The target is the flagellar biosynthesis protein FlgN from Rhodobacterales: MTSEQSACVTAIKALNGVLRQEIKALQAGDFVAVQELQAEKERLGAELKAAASLLDDSARLELRREFAALAGLIEQDRVLLERVASAAGDVGRELRRIRDRHSLGGLYGKSGQTQERPQAGSARIDASL

The starting design is a 63-residue minibinder: NEEEEEELMELLDALQKVFNAPYRRYRRARDGGDDDSDTIIEFIIYYLEFSRPVSKFLLLVLQ

Modelled complex:
């Protein structure tokens, strides 16, 4: 196995580990952990890109199963990221819809930085009971 | 707030664009029994280069 192939396998294995951690964090709703993983994911992605660019066709074919396994984890990760982004977007649109219904003619309706009516103190139900 | 909503919509749009063309090309090659390593690698690299919008979005949401 050439040094380029070895670098690819090493980067793929590391990326598999990072992606599995990101998937677990997304499933747990631990977005701090997700954010903390992004730098390593970016570094390893650059390393993989560089190493893969040096592979000839036979080496690329030889590593196809490793690349396919990584692509499978990327598919899982993407599904979870899309669900999180879509859910957050749905909440944001719903909050804007509620604001628009209740703030017809309000002074602060465009920015949302200032509530147009006072929050009812602890607008959250006293869930901290 | 509106800034967080805009960043979320940008992330969703970016994820859809990343997986529109490269993923469809990868999936068609795979399903057709013609999934060569170049198509798989192209998909992987394209996705990984799209990590920056995810990082930026998460930093804004976590603040």
């Amino acid at each position: 196995m050439t040094s380029e192939q070895s670098a690819c396998v090493t980067a793929i294995k590391a990326l598999n580990g990072v992606l599995r951690q990101e998937i677990k964090a997304l499933q747990a709703g631990d977005f701090v952990a997700v954010q903390e993983l992004q730098a390593e994911k970016e570094r390893l992605g650059a390393e993989l890109k560089a190493a893969a660019s040096l592979l000839d066709d036979s080496a690329r074919l030889e590593l196809r199963r490793e690349f396919a396994a990584l692509a499978g984890l990327i598919e899982q990760d993407r599904v979870l990221l899309e669900r999180v982004a879509s859910a957050a977007g749905d909440v944001g649109r719903e909050l804007r819809r509620i604001r628009d219904r209740h703030s017809l003619g309000g002074l602060y309706g465009k920015s949302g930085q200032t509530q147009e009516r006072p929050q009812a103190g602890s607008a959250r139900i006293d869930a901290s009971l | 707030n509106e800034e967080e909503e805009e960043e979320l919509m940008e992330l969703l749009d970016a994820l859809q664009k990343v997986f529109n063309a490269p993923y469809r090309r990868y999936r068609r090659a795979r399903d057709g029994g013609d999934d060569d390593s170049d198509t798989i690698i192209e998909f992987i690299i394209y996705y990984l280069e799209f990590s920056r919008p995810v990082s930026k979005f998460l930093l804004l949401v976590l603040q």

The site on FlgN is helical. Nonpolar residues such as Phe31, Leu48, Phe67, Ile74 and Leu81 lie among charged ones, including Glu42, Arg60, Glu75 and Arg78. The binder lays two helices against it, with helix 2 reaching from target Phe67 to Phe31. Every structure here is computed, and every statement about binding is a prediction rather than a measurement. Each candidate is made from the best design so far, called the template.

The first candidate combines Leu15Arg, Asp38Asn, Ile44Met and Tyr47His, and it ranks better than the start. On helix 2, Met44 keeps target Ile74 but trades its other neighbours for Gly45 and Leu48, while His47 preserves the hydrogen bond to target Asp77. Asn38 holds target Arg60 by a hydrogen bond instead of a salt bridge, and Arg15 on helix 1 loses the leucine's packing. The pose also shifts, so no single mutation can take the credit. All four enter the template.

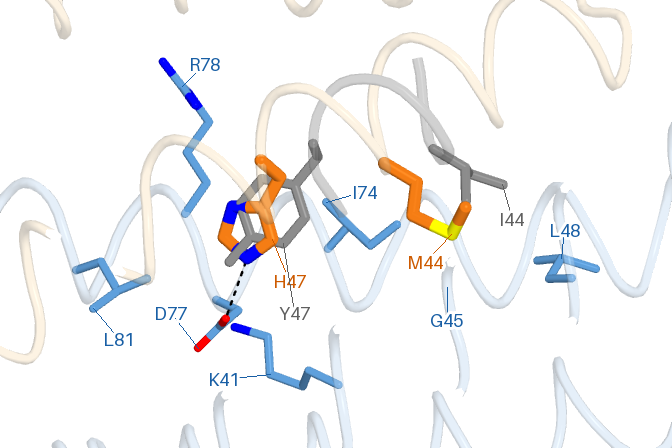
Tyr47His and Ile44Met near target Leu48, Ile74 and Asp77, with old side chains gray, new ones orange and target residues blue. The close-ups each come from a single predicted structure, whose polar contacts are dashed; the text goes by what most predictions agree on, which may be fewer bonds.

With Phe19His, Tyr23Asn and Leu58Val, predicted binding is essentially unchanged. Valine still covers target Phe31 and Val84, His19 only grazes the target, and Asn23 gives up a hydrogen bond to target Glu75. Gains and losses may cancel, and the template stays.

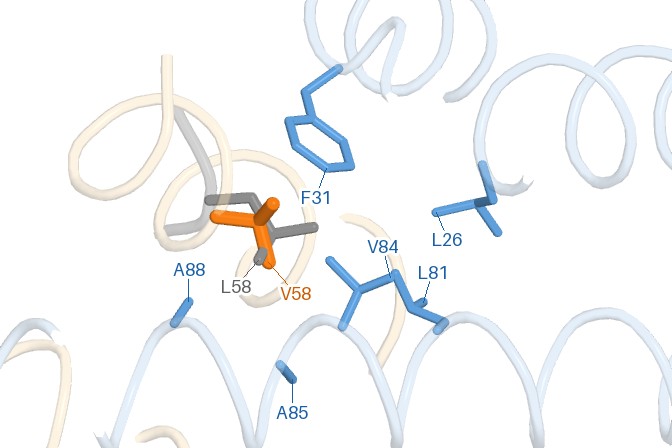
Leu58Val beside target Phe31, Val84 and Ala85.

His47Phe, Leu48Phe and Ser51Ala make predicted binding stronger. In the middle of helix 2, Phe47 adds target Leu81 to its packing against Ile74, Asp77 and Arg78, and Phe48 reaches target Leu15. Binder positions 47 and 51 lose their hydrogen bonds, which suggests that burying nonpolar surface is worth more here. This candidate becomes the template.

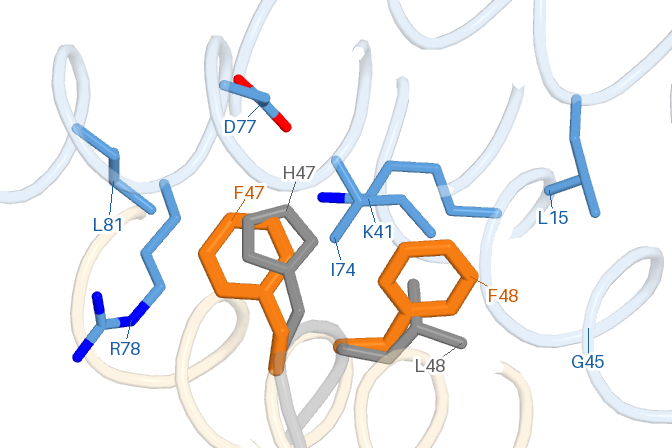
His47Phe and Leu48Phe among target Leu15, Lys41, Ile74 and Leu81.

A candidate carrying Met9Tyr, Tyr23Asp, Tyr26Val and Phe57Val ranks far worse. Val26 loses the tyrosine's hold on target Ala71 and Glu75, Val57 no longer reaches target Ala88 and Gly89, and Asp23 hardly meets target Arg78. Tyr9 moves from target Arg93 to Gly92. The shorter side chains probably leave too much surface uncovered.

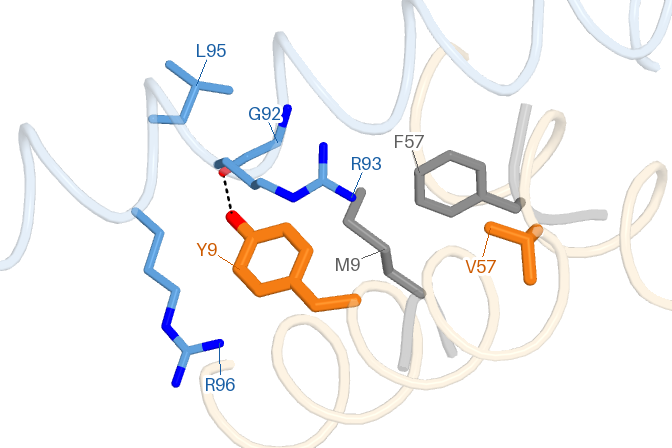
Met9Tyr and Phe57Val, with the old binder laid onto the new pose and target Gly92, Arg93 and Arg96 drawn.

Arg52Asn alone makes predicted binding much weaker. Arg52, on helix 2, lies against target Glu42 and forms a salt bridge with it. Asparagine offers a hydrogen bond, which apparently cannot replace the long, positively charged side chain.

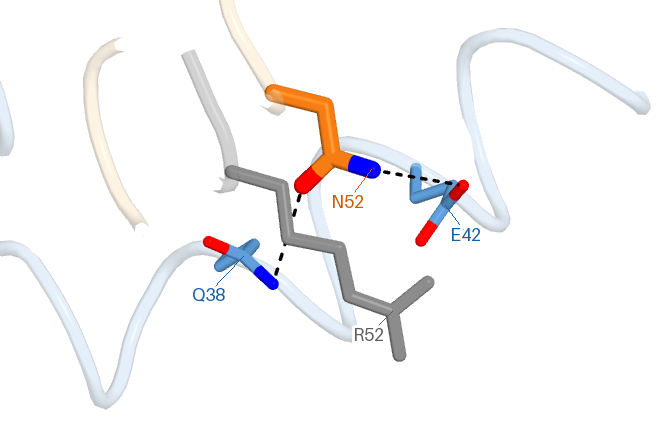
Arg52Asn beside target Gln38 and Glu42.

The single mutation Ile40Thr also ranks far worse. Early in helix 2, isoleucine rests on target Phe67 and Ala71, whereas threonine keeps only Phe67. A smaller side chain bearing a hydroxyl is likely a poor match for this nonpolar patch.

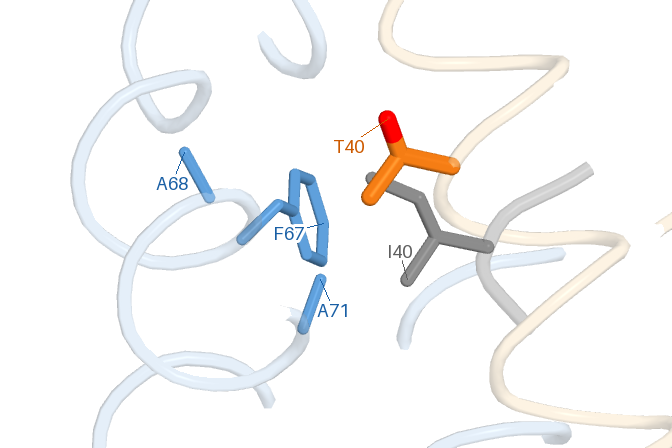
Ile40Thr facing target Phe67, Ala68 and Ala71.

Pairing Asp36Ile with Phe57Leu gives stronger predicted binding. Asp36 has no stable partner, but isoleucine at this end of helix 2 settles against target Phe67. Leu57 keeps target Ala88 and lets go of Gly89. The new nonpolar contact is a plausible cause, though it is not tested alone. Both mutations join the template.

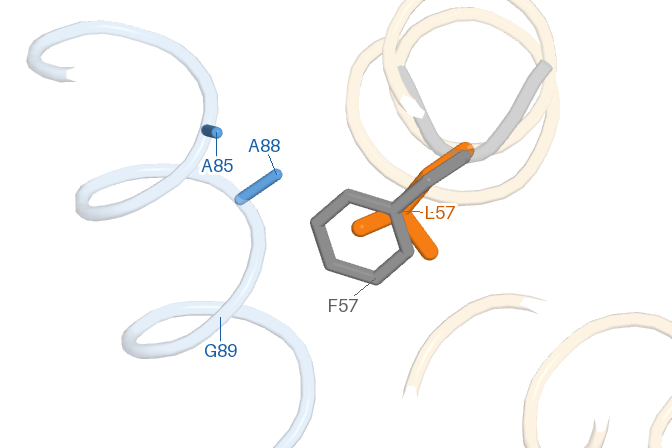
Phe57Leu near target Ala85, Ala88 and Gly89.

Predicted binding is much weaker with Asp35Ser and Leu62Ala. At the far end of helix 2, Leu62 spans target Phe31, Ala88 and Val91, of which alanine reaches only Phe31. In the loop, Ser35 loses contact with target Leu61, and helix 1 loses interactions with target Glu75. Any of these may contribute.

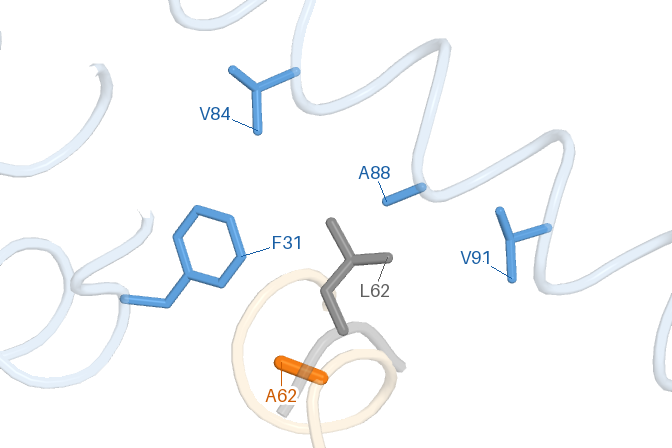
Leu62Ala among target Phe31, Ala88 and Val91.

The combination of Phe19Ser, Phe47Leu, Ala51Leu and Leu62Met ranks worse. Leu47 retains only target Arg78, Met62 loses target Val91, and Ser19 gives up a marginal contact. Leu51 does pick up target Leu81, but this seems not to repay the packing lost elsewhere.

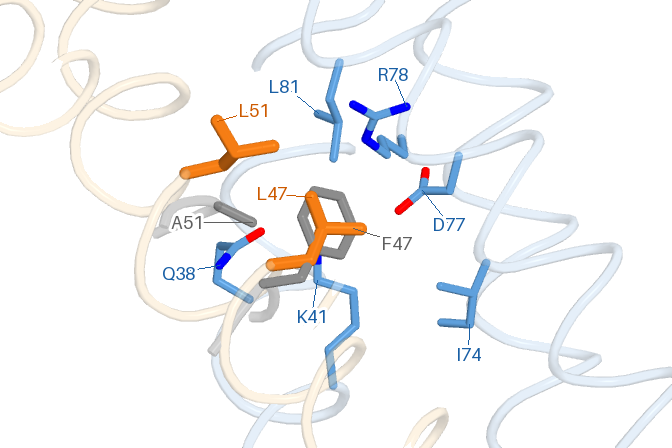
Phe47Leu and Ala51Leu near target Asp77, Arg78 and Leu81.

Gln16Arg, Tyr23His and Ile36Leu together rank far worse. Arg16 brings a positive charge close to target Arg93, where repulsion is expected, and His23 loses the tyrosine's contact with target Arg78. Leu36 leaves target Phe67, a reminder that side chains of equal size need not pack alike.

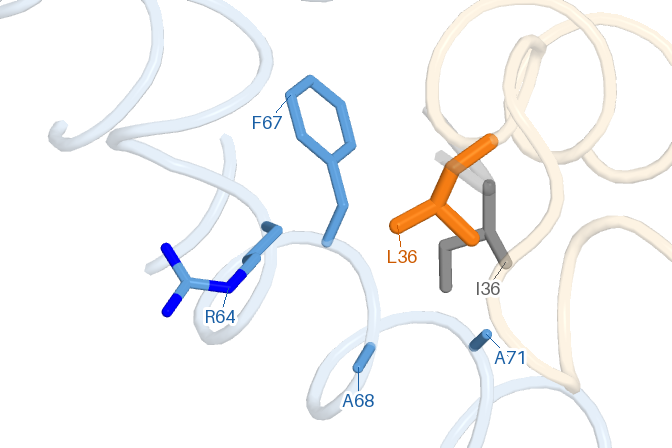
Ile36Leu near target Arg64 and Phe67.

With Phe47Glu, Phe50Asn and Lys56Glu, predicted binding is far weaker. The candidate cannot be placed reliably on the target, so its contacts are unknown. In the template, Phe47 lies against target Asp77, Arg78 and Leu81, Phe50 meets target Glu82, and Lys56 skims target Gln35. Making both rings polar plausibly removes central packing.

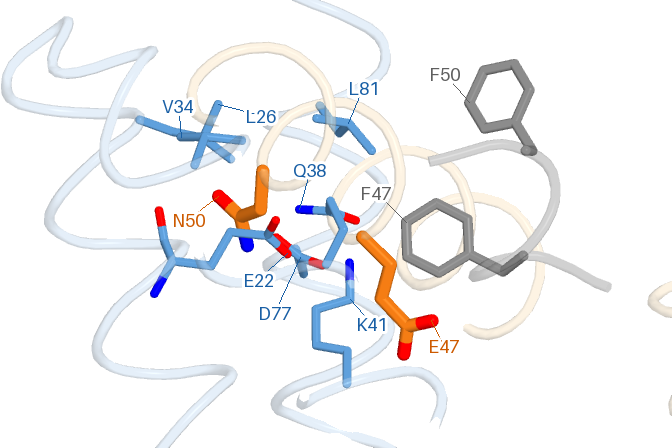
Phe47Glu and Phe50Asn laid onto the template's pose, with target Lys41, Asp77 and Leu81 drawn.

Next come Phe19His, Asn38Glu, Ile41Gln and Leu58Phe, which rank far worse. Gln41 only brushes target Leu48, Lys49 and Phe67, where isoleucine packs, and Glu38 loses the hydrogen bond to target Arg60 despite its complementary charge. His19 finds no lasting partner. Phe58 adds target Ala88, but the losses appear to dominate.

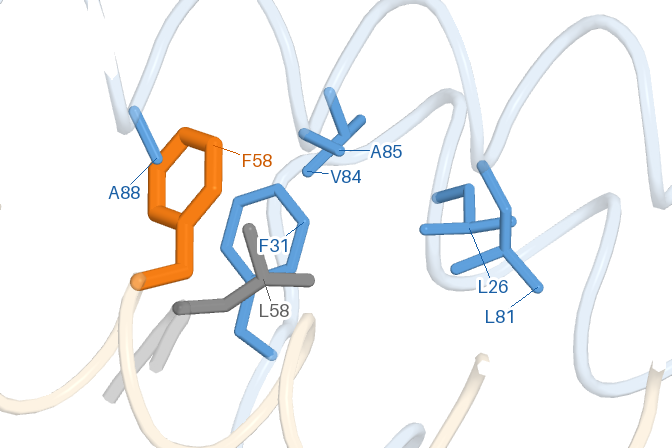
Leu58Phe among target Phe31, Val84 and Ala88.

Ser37Ala with Phe47Asp weakens predicted binding greatly. Alanine lacks the hydroxyl for serine's hydrogen bond to target Arg60. Asp47 loses target Leu81 and puts a negative charge beside target Asp77. Either change could be costly.

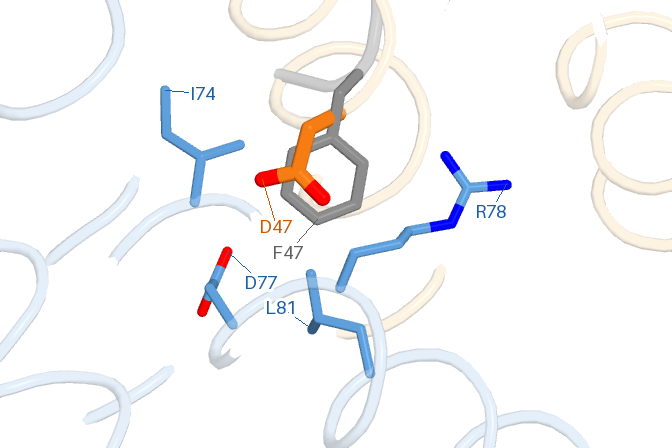
Phe47Asp among target Ile74, Asp77, Arg78 and Leu81.

The candidate with Asn20Val and Asp35Tyr ranks far below the template. Val20 loses a faint contact with target Arg78, and loop position 35 moves from target Leu61 to Phe67 and Ala68. The pose shifts, and binder Tyr26 comes away from target Ala71 and Glu75. The new loop contact may come at the expense of the wider fit.

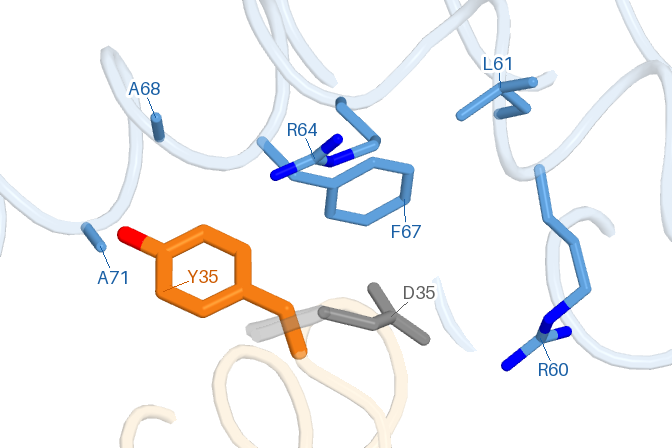
Asp35Tyr near target Leu61, Phe67 and Ala68.

For Tyr26Leu plus Lys56Glu, predicted binding is much weaker. No trustworthy pose emerges, but leucine cannot make the hydrogen bond that Tyr26 gives target Glu75. Although Lys56 is only lightly in contact, Lys56Glu occurs in both candidates that cannot be placed, so it may share the blame.

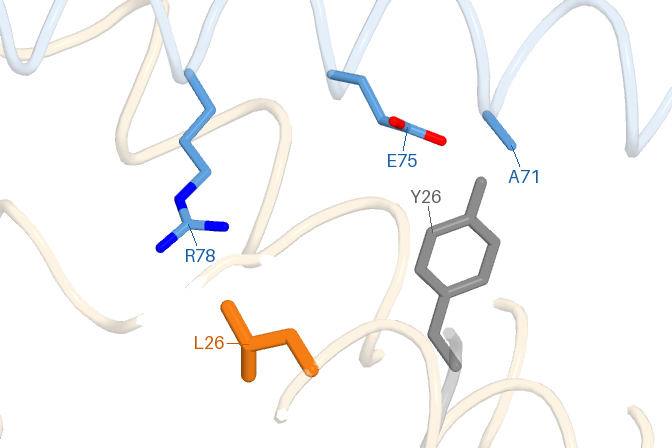
Tyr26Leu laid onto the template's pose, near target Ala71, Glu75 and Arg78.

On its own, Asn20Glu ranks better. This helix 1 position goes from grazing target Arg78 to having no stable partner, so the contacts do not explain the gain. Longer-range attraction to that arginine is one possibility. The template takes up the mutation.

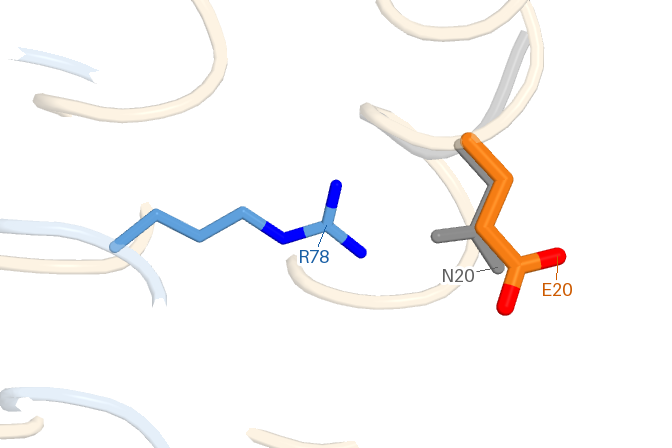
Asn20Glu near target Arg78.

Glu2Gln, Arg27Glu, Phe47Ile and Arg52Asp give weaker predicted binding. Gln2 and Asp52 lose the salt bridges to target Arg96 and Glu42, respectively, and Ile47 keeps only target Arg78 of the ring's neighbours. Binder position 27 has no regular contact before or after. Lost charge pairing and lost packing probably both matter.

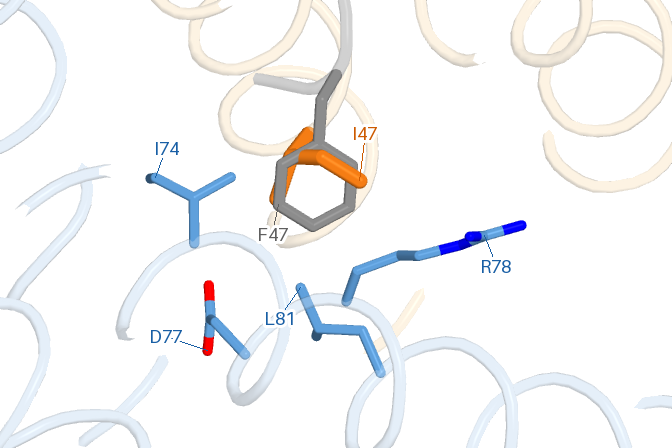
Phe47Ile among target Ile74, Asp77, Arg78 and Leu81.

The best design overall is the template that includes Asn20Glu: NEEEEEELMELLDARQKVFEAPYRRYRRARDGGDDISNTIIEFMIYFFEFARPVSKLLLLVLQ

It carries Leu15Arg, Asn20Glu, Asp36Ile, Asp38Asn, Ile44Met, Tyr47Phe, Leu48Phe, Ser51Ala and Phe57Leu. It ranks far better than the start, and its interface is predicted with confidence.

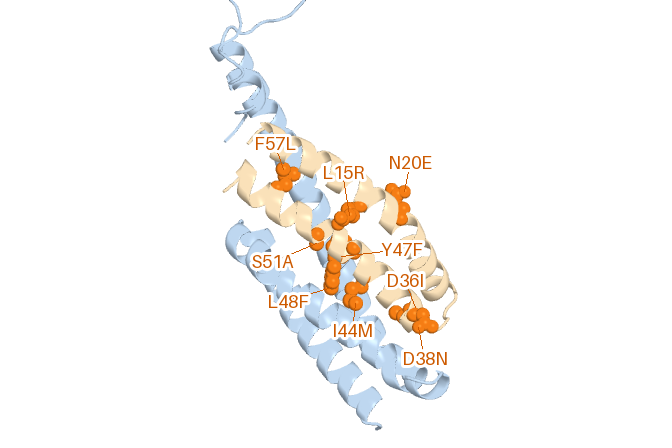
The final complex, with the target pale blue, the binder pale orange and side chains that differ from the start as orange spheres.

Against FlgN, the predictions favor a long nonpolar face on binder helix 2. Isoleucines at 36, 40 and 41 cover the region around target Phe67, phenylalanines at 47 and 48 reach target Leu81 and Leu15, and Leu62 covers target Phe31 and Val91. Around this face they favor matched polar partners: binder Arg52 for target Glu42, Tyr26 for target Glu75, and Ser37 and Asn38 for target Arg60. The evidence is cleanest for binder Ile40, Arg52 and Glu20, whose positions are each changed alone, while the rest is inferred from grouped mutations.

The predictions disfavor shrinking these nonpolar anchors or making them polar, removing the ring at binder position 47, placing like charges beside target Asp77 or Arg93, and adding loop bulk that may displace the helices.